Nanobody design against a DUF1858 domain-containing protein from Desulfobacterales

Target sequence: MNSIKQNDITPDMTVLDIIGKYRETEAVFKRYDAAAGECICCNALFETVKEISEKYEIDLQEILRDLHSAISGPG

Starting nanobody, numbered sequentially along the chain: QVQLQESGGGLVQAGGSLRLSCAASGTTFKIIGMGWYRQAPGKERELVAGISRSGKTRYADSVKGRFTISRDNAKNTVYLQMNSLKPEDTAVYYCAVYVRFAGDPGESYVYWGQGTQVTVSS

The two are predicted to dock like this:
Amino acid sequence: MNSIKQNDITPDMTVLDIIGKYRETEAVFKRYDAAAGECICCNALFETVKEISEKYEIDLQEILRDLHSAISGPG
Amino acid sequence: QVQLQESGGGLVQAGGSLRLSCAASGTTFKIIGMGWYRQAPGKERELVAGISRSGKTRYADSVKGRFTISRDNAKNTVYLQMNSLKPEDTAVYYCAVYVRFAGDPGESYVYWGQGTQVTVSS
């Protein structure tokens, strides 16, 4: 039986899935609100990371790196 | 603290309909978004439908045209009308609610219901 590692965040996860699993990631999305021009957790809650990257023209690898960093701690 | 009460699941013949309800109760919170996820045996939990505070909706492709999400803000309740049900819709359906509590800064949390079984027989 395969399980998802606790620290895995994938581009196909919705914003709600991510913040529900890793509450500390909410702060990461908030840092991107200025670039998005709106509250991502409010307006894109059910969109995937890939979709918000495309919608708001956010670099996908950059936001994924920031999300993984938030759940991995300083380092 | 937020408590979620789910209802409306059950056994239904293919082609039938069910209506799920999820009511959020507790002290001093604003609901930012509400939705339904489902998980079939051996599969990952997946989004079925979501609705934002402004009323914007999102549906999984597999349910578009058959399922309708709605909310009653006065009752803090989200509904999922499921029409034209298929055996592949069989799953445990979970209500999910993203709330913000009063405070400075206010804290936000995701709450999940305990799940309600939907079984669609062929």
């Amino acid at each position: 039986m395969n399980s998802i590692k606790q620290n895995d965040i994938t581009p196909d996860m919705t914003v709600l899935d991510i913040i529900g699993k890793y509450r500390e990631t909410e702060a990461v999305f908030k840092r991107y609100d200025a670039a998005a021009g709106e509250c991502i957790c409010c307006n894109a809650l059910f969109e995937t990371v890939k979709e918000i990257s495309e919608k708001y023209e956010i670099d996908l690898q950059e936001i994924l790196r920031d999300l993984h960093s938030a759940i991995s701690g300083p380092g | 603290q937020v408590q979620l009460q789910e209802s409306g699941g059950g056994l239904v013949q293919a082609g039938g309909s069910l209506r799920l309800s999820c009511a959020a109760s507790g002290t001093t919170f604003k609901i930012i978004g509400m939705g339904w996820y489902r998980q079939a045996p051996g599969k990952e939990r997946e989004l079925v439908a979501g609705i934002s505070r402004s009323g914007k909706t999102r549906y999984a492709d597999s349910v578009k045209g058959r399922f309708t999400i709605s909310r009653d803000n006065a009752k803090n309740t989200v509904y999922l009308q499921m029409n034209s049900l298929k055996p592949e819709d069989t799953a445990v359906y979970y209500c999910a609610v993203y709330v913000r509590f009063a405070g400075d800064p206010g804290e936000s949390y995701v709450y999940w219901g305990q799940g309600t079984q939907v079984t669609v027989s062929s």

All structures and binding effects described here are computed predictions, and none is an experimental finding.

Step 1. The binder receives S52P in CDR2, and E107G and S108G in CDR3. Ser52 grazes target Cys42, Glu107 grazes target Arg23, and Ser108 hydrogen-bonds to that arginine through its backbone. The variant's predicted hold on the target is stronger, and it becomes the incumbent. Pro52 packs against target Phe46, Gly108 bonds to both target Arg23 and Glu26, and binder Gly106 gains a backbone bond to Arg23. Proline may supply a compact nonpolar surface while the glycines let CDR3 settle closer, but their contributions cannot be separated.

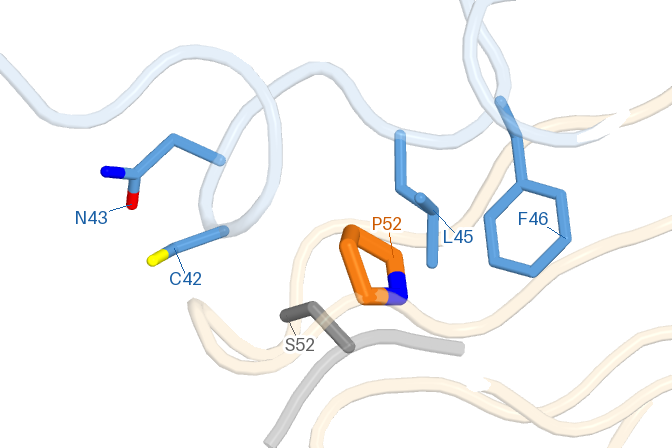
S52P, with the old side chain gray, the new one orange, and target Cys42, Asn43, Leu45 and Phe46 blue. Throughout, dashed lines are the polar contacts of just the one model drawn; only those that persist from model to model count as bonds in the text.

Step 2. G33L alters CDR1, while R53Y and R58P alter CDR2. Gly33 lightly touches target Leu45 and Phe46; Arg53 packs against target Cys42 and bonds to its backbone; Arg58 rests on target Phe46 and forms a salt bridge with Glu51. Predicted binding falls far below the incumbent's, and no reliable pose emerges. Crowding at position 33 or a proline-distorted strand could be responsible.

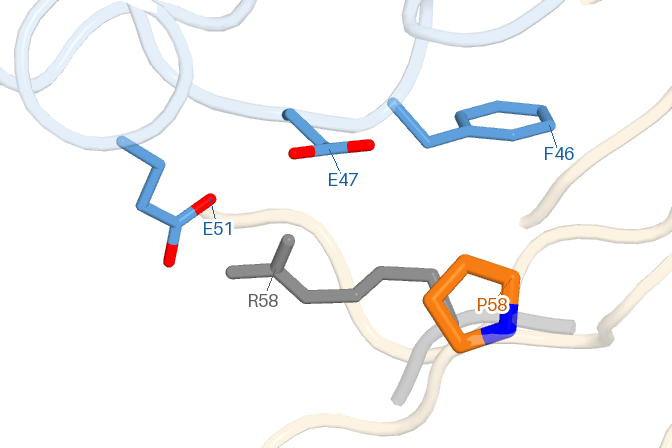
R58P with target Phe46, Glu47 and Glu51.

Step 3. A96F, G107Q and Y109E all lie in CDR3. Ala96 packs against target Leu16, Tyr109 against target Arg23, and Gly107 skims target Arg23, Glu26 and Lys30. The target is predicted to associate much less readily with this variant. Phe96 reaches target Phe46 as well as Leu16, but binder Tyr37 loses Phe46. Glu109 hardly meets Arg23, and binder Gly106 loses its bond there. An opposite charge may be a poor substitute for a ring lying against arginine.

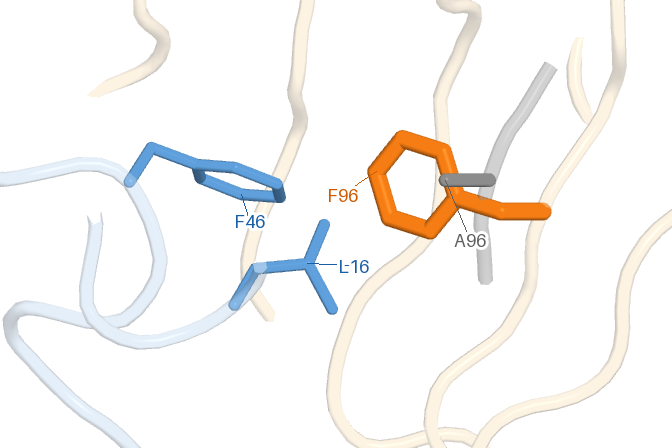
A96F with target Leu16 and Phe46.

Step 4. G50S, G107Y and G108K replace three glycines. Gly50 in CDR2 brushes target Phe46, while Gly107 and Gly108 lie by target Arg23 and Glu26, which Gly108 binds through its backbone. The binder is expected to lose much of its affinity, and cannot be placed with confidence. The added side chains may obstruct a close backbone approach.

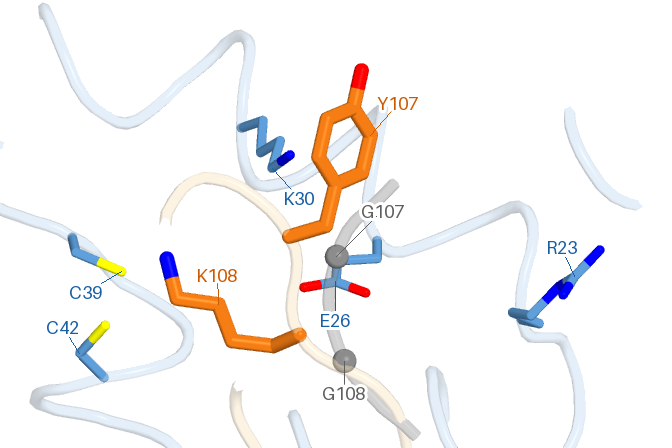
G108K and G107Y with target Arg23, Glu26 and Lys30.

Step 5. G33S and M34L in CDR1 accompany Y98H in CDR3. Gly33 and Met34 have only marginal contact around target Phe46, whereas Tyr98 packs against target Ile19, Cys41 and Leu45 and hydrogen-bonds to Glu26. When modeled, the complex is greatly destabilized, with no dependable pose. Histidine is shorter and more polar than tyrosine, so it may fail to serve both the nonpolar patch and the glutamate.

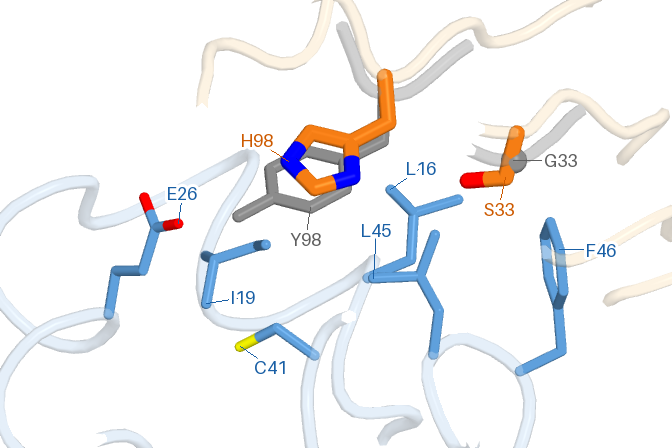
Y98H and G33S with target Ile19, Glu26, Cys41, Leu45 and Phe46.

Step 6. R58K changes the CDR2 arginine that rests on target Phe46 and pairs with Glu51. The predicted complex appears more stable than the incumbent's, so the mutation is kept. Lys58 retains both contacts and adds packing and a salt bridge with target Glu47, although binder Gly106 loses its bond to target Arg23. The slimmer side chain probably fits better beside Phe46 and Glu47.

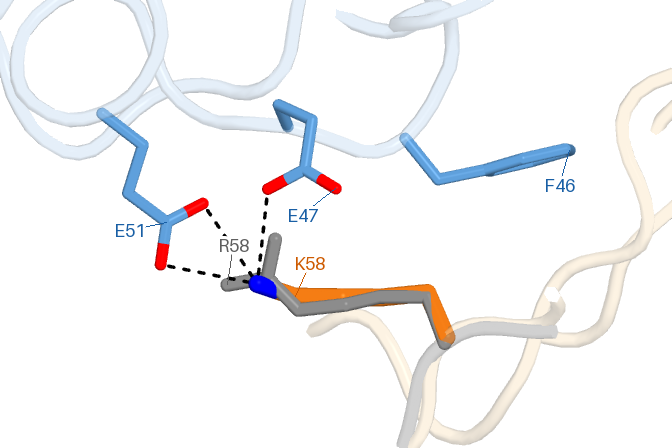
R58K with target Phe46, Glu47 and Glu51.

Step 7. G50R puts a long, charged side chain where the CDR2 glycine brushes target Phe46. The binder's predicted hold is far weaker, and no credible pose is found. Because this mutation stands alone, the loss belongs to position 50. The glycine probably leaves room that the target's ring needs.

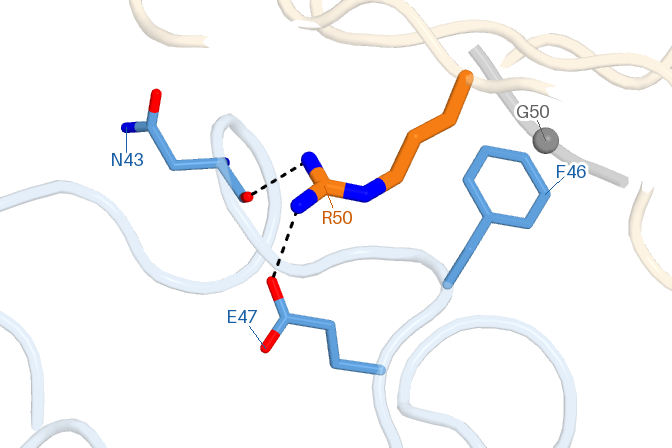
G50R with target Asn43, Phe46 and Glu47.

Step 8. R100I, G106P and V110L change CDR3. Arg100 grazes target Cys39 and Cys42, Gly106 grazes target Arg23 and Lys30, and Val110 packs against target Leu16, Ile19 and Gly20. In predicted binding, the variant greatly underperforms the incumbent. Ile100 finds no lasting partner, Pro106 only skims target Glu26, and Leu110 keeps Leu16 and Gly20 but not Ile19. Binder Tyr37 also loses target Thr14 and Phe46 while gaining a bond to Asp17. Proline may restrict the loop, though no mutation is isolated.

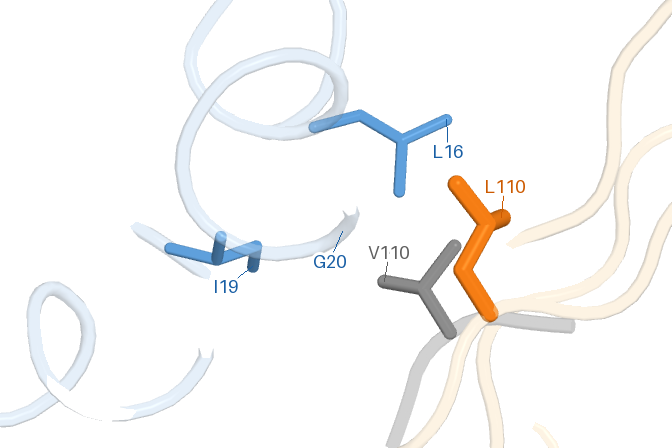
V110L with target Leu16, Ile19 and Gly20.

Step 9. K58Q in CDR2 joins R100W and V110L in CDR3. Lys58 packs against target Phe46 and Glu47 and pairs with Glu47 and Glu51; Arg100 grazes the target cysteines; Val110 meets target Leu16, Ile19 and Gly20. This variant is predicted to associate more readily and becomes the incumbent. Gln58 keeps the packing without the salt bridges, and Leu110 sits as in step 8. Trp100 packs against target Glu26 and Cys42 and hydrogen-bonds to Glu26, as suits a broad ring with an NH donor. Binder Asp104 now pairs with target Arg23, and binder Ser54 bonds to the Cys42 backbone, while some framework contacts disappear. Tryptophan is a plausible contributor, but the gain belongs to the set.

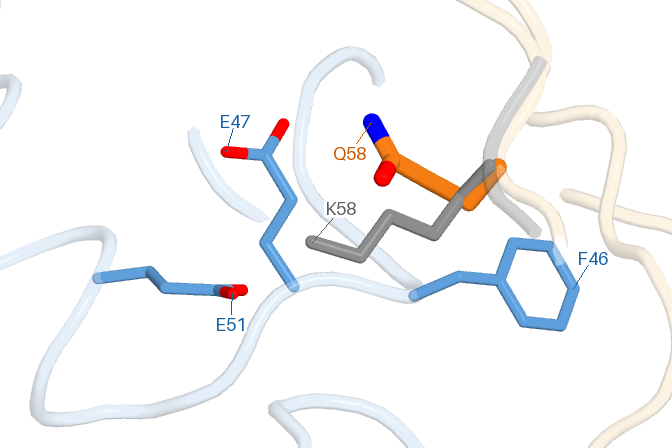
K58Q with target Phe46, Glu47 and Glu51.

Step 10. G35K, P52I and G108L each alter a different CDR. Gly35 brushes target Phe46, Pro52 packs against target Asn43 and Phe46, and Gly108 makes backbone bonds to target Arg23 and Glu26. A large loss of affinity is predicted, and the pose is unresolved. All three replacements are bulkier, so crowding is a reasonable suspicion.

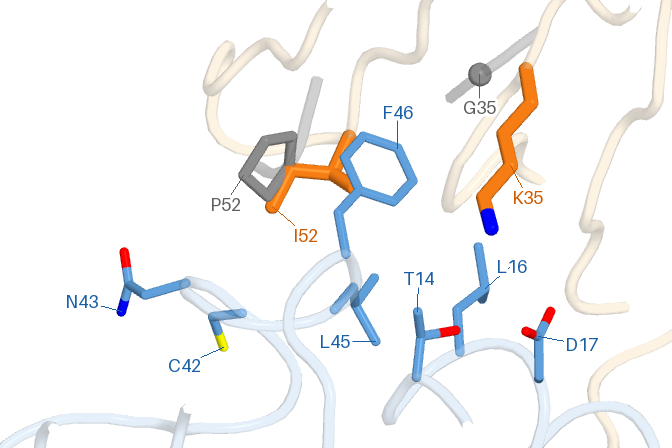
P52I and G35K with target Asn43, Leu45 and Phe46.

Step 11. S54G in CDR2 accompanies Y98G and Y109Q in CDR3. Ser54 packs against target Cys42 and bonds to its backbone. Tyr98 covers target Leu16, Ile19 and Leu45 and bonds to Glu26, while Tyr109 packs against and bonds to target Arg23. The modeled complex is severely destabilized. The binder shifts, Gly54 and Gly98 make only faint contact, and Gln109 bonds instead to the backbone of target Gly20. Binder Ile32 moves onto Leu16 and Ile19, apparently without making up for the missing rings.

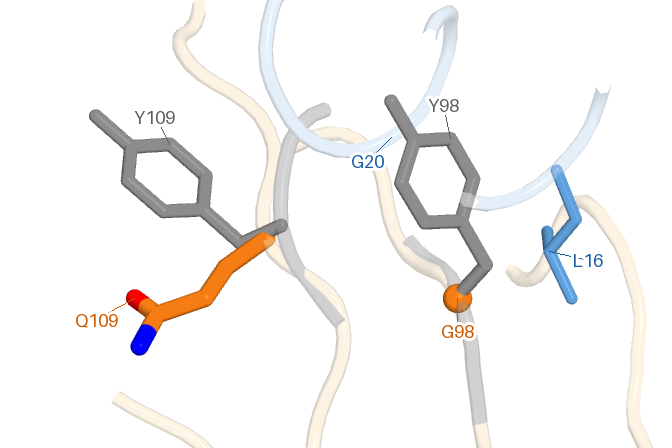
Y98G and Y109Q with target Leu16 and Gly20, the earlier binder overlaid on the variant's pose.

Step 12. G33N, S54L and D104E span the three CDRs. Gly33 skims target Leu45 and Phe46, Ser54 holds target Cys42, and Asp104 forms a salt bridge with target Arg23. The computed complex appears far less stable than the incumbent's and lacks a trustworthy pose. Glutamate preserves the charge, so bulk at 33 or 54 is the likelier, though unproven, cause.

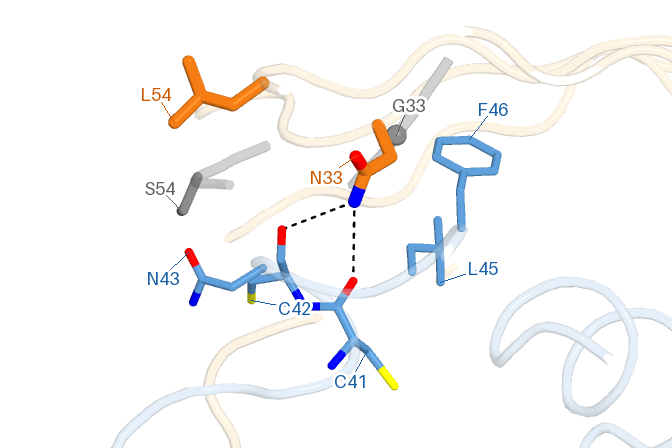
G33N and S54L with target Cys42, Leu45 and Phe46.

Step 13. G35R replaces the CDR1 glycine that lightly touches target Phe46. The predicted hold is much weaker, with no convincing placement. Arginine would probably bring both bulk and an unpaired charge into a tight, nonpolar space.

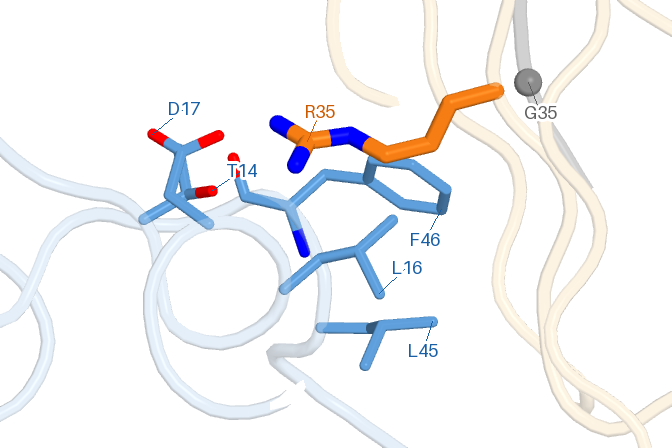
G35R overlaid on the incumbent's pose, with target Leu16, Leu45 and Phe46.

Step 14. P52R replaces the CDR2 proline packed against target Asn43 and Phe46. Predicted binding falls well short of the incumbent's. Arg52 keeps that packing, bonds to the Asn43 backbone and pairs with target Glu47. However, binder Arg53 and Ser54 both lose their backbone bonds to target Cys42, and binder Gln58 leaves Glu47. Proline probably maintains a loop shape worth more than the new salt bridge.

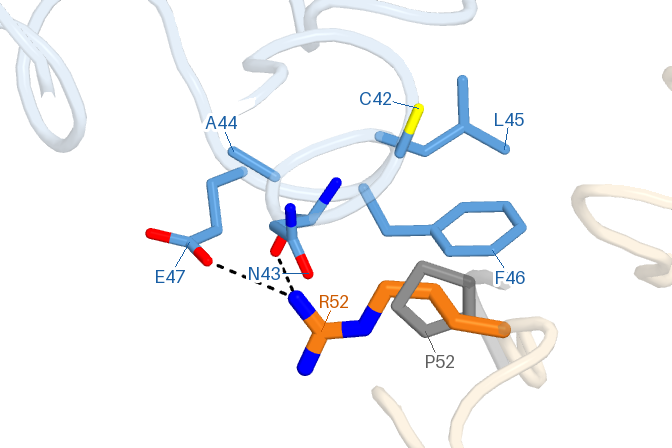
P52R with target Cys42, Asn43, Phe46 and Glu47.

Step 15. I32M and M34I in CDR1 join R53S in CDR2. Ile32 grazes target Cys41, Cys42 and Leu45, Met34 grazes target Phe46, and Arg53 bonds backbone to backbone with Cys42. Association is predicted to be much less favorable. The CDR1 contacts stay faint and Ser53 still bonds to the Cys42 backbone, but binder Gln58, Tyr98 and Trp100 lose packing on target Glu47, Leu45 and Cys42, respectively. The mutated residues' own contacts do not explain the loss.

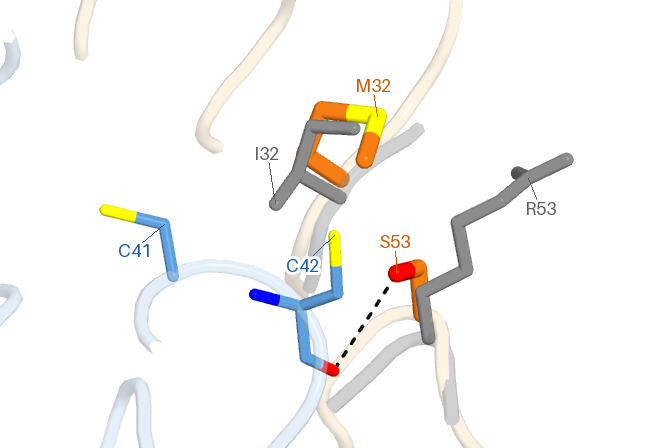
I32M and R53S with target Cys41 and Cys42.

Step 16. G35Y places an aromatic ring where the CDR1 glycine brushes target Phe46. Expected affinity drops steeply relative to the incumbent, and no firm pose results. Since uncharged tyrosine fares as arginine does, size rather than charge is the likely obstacle.

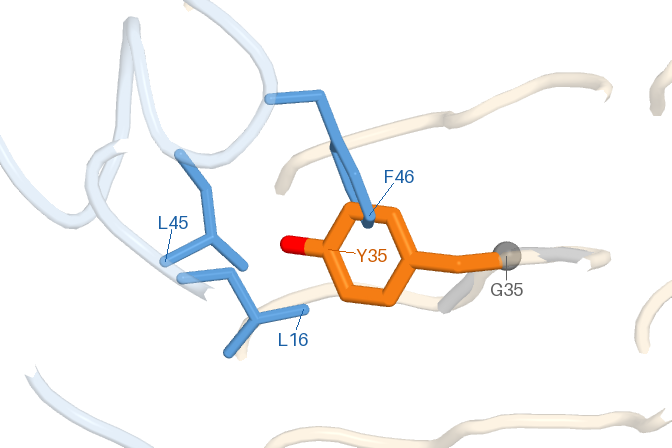
G35Y overlaid on the incumbent's pose, with target Leu16, Leu45 and Phe46.

Step 17. I51L in CDR2 comes with Y98V and L110A in CDR3. Ile51 grazes target Phe46, Tyr98 spans target Leu16, Ile19, Leu45 and Glu26, and Leu110 packs against target Leu16 and Gly20. The modeled complex is strongly destabilized, and its geometry is uncertain. Shrinking both CDR3 residues probably uncovers the nonpolar patch, and valine cannot hydrogen-bond to Glu26 through its side chain.

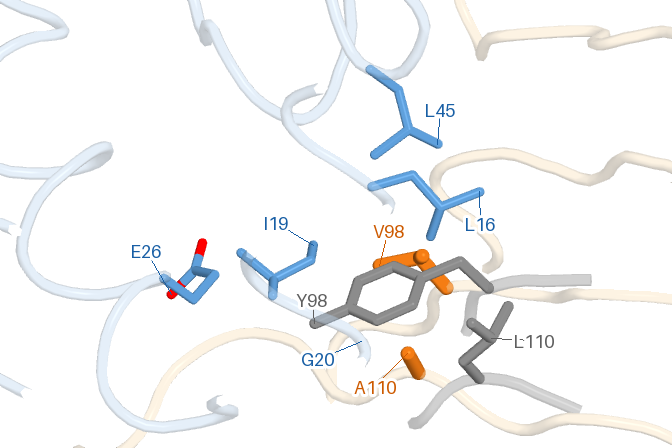
Y98V and L110A with target Leu16, Ile19, Gly20, Glu26 and Leu45.

Step 18. L110S changes the CDR3 leucine resting on target Leu16 and Gly20. The predicted complex appears less stable than the incumbent's. Ser110 scarcely reaches either residue, binder Trp100 loses target Glu26, and binder Ser54 loses its bond to target Cys42. Framework Tyr37 and Arg45 gain contacts around target Thr14 and Asp17, which apparently do not compensate. Nonpolar bulk at 110 seems to help seat the binder.

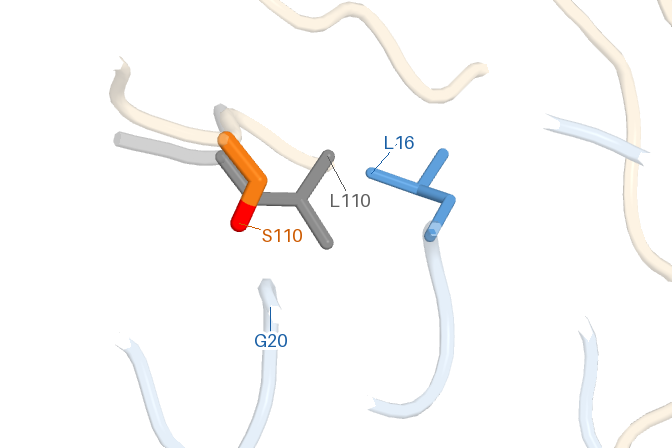
L110S with target Leu16 and Gly20.

Step 19. G33V in CDR1 accompanies G50Y and I51W in CDR2. All three original residues lightly touch target Phe46, and Gly33 also skims Leu45. The predicted hold is far weaker, and the binder finds no clear pose. As in step 7, added bulk may deny Phe46 its space.

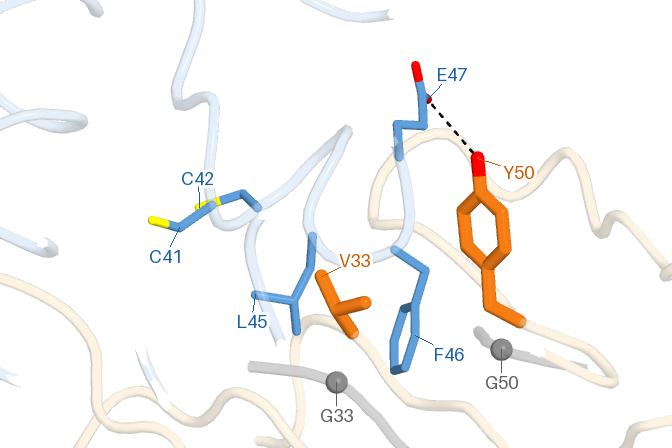
G33V and G50Y with target Leu45, Phe46 and Glu47.

The best design is the incumbent from step 9, carrying S52P, R58Q, R100W, E107G, S108G and V110L. Its interface is modeled with confidence, and it is predicted to bind far better than the starting nanobody.

Final sequence: QVQLQESGGGLVQAGGSLRLSCAASGTTFKIIGMGWYRQAPGKERELVAGIPRSGKTQYADSVKGRFTISRDNAKNTVYLQMNSLKPEDTAVYYCAVYVWFAGDPGGGYLYWGQGTQVTVSS

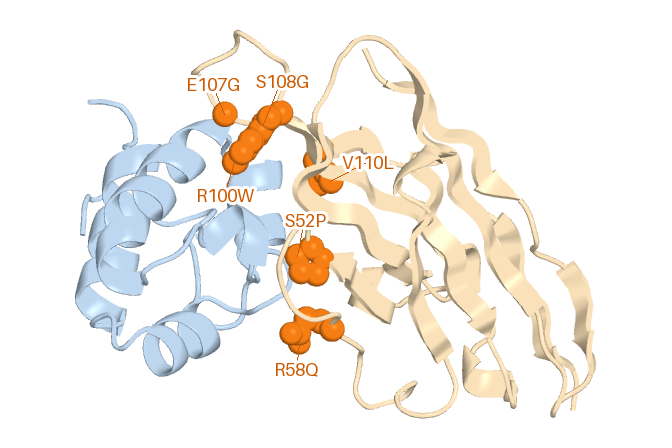
The final complex, with the target pale blue, the binder pale orange, and side chains that differ from the start as orange spheres.

Around target Phe46, the predictions favor packing from binder Leu47, a compact Pro52, and Gln58, which needs no positive charge in this design. They also favor a CDR2 shape that lets binder residues 53 and 54 hydrogen-bond to the backbone of target Cys42.

On the target's helical surface, the predictions favor binder Tyr98 over Leu16, Ile19 and Leu45, and a nonpolar residue at binder position 110 over Leu16 and Gly20. Binder Tyr98 and Trp100 combine ring packing with hydrogen bonds to target Glu26. Target Arg23 is held by binder Asp104, Tyr109 and the backbone of glycines 106 to 108. Most of these preferences rest on grouped mutations.

The predictions disfavor large side chains at binder Gly35 and Gly50, arginine at 52 and serine at 110, each tested alone. Replacing binder Gly33 or Tyr98 also fares poorly, though always alongside other mutations. A glycine with little contact may be providing space, and a new salt bridge may cost more than it adds if it disturbs the backbone fit.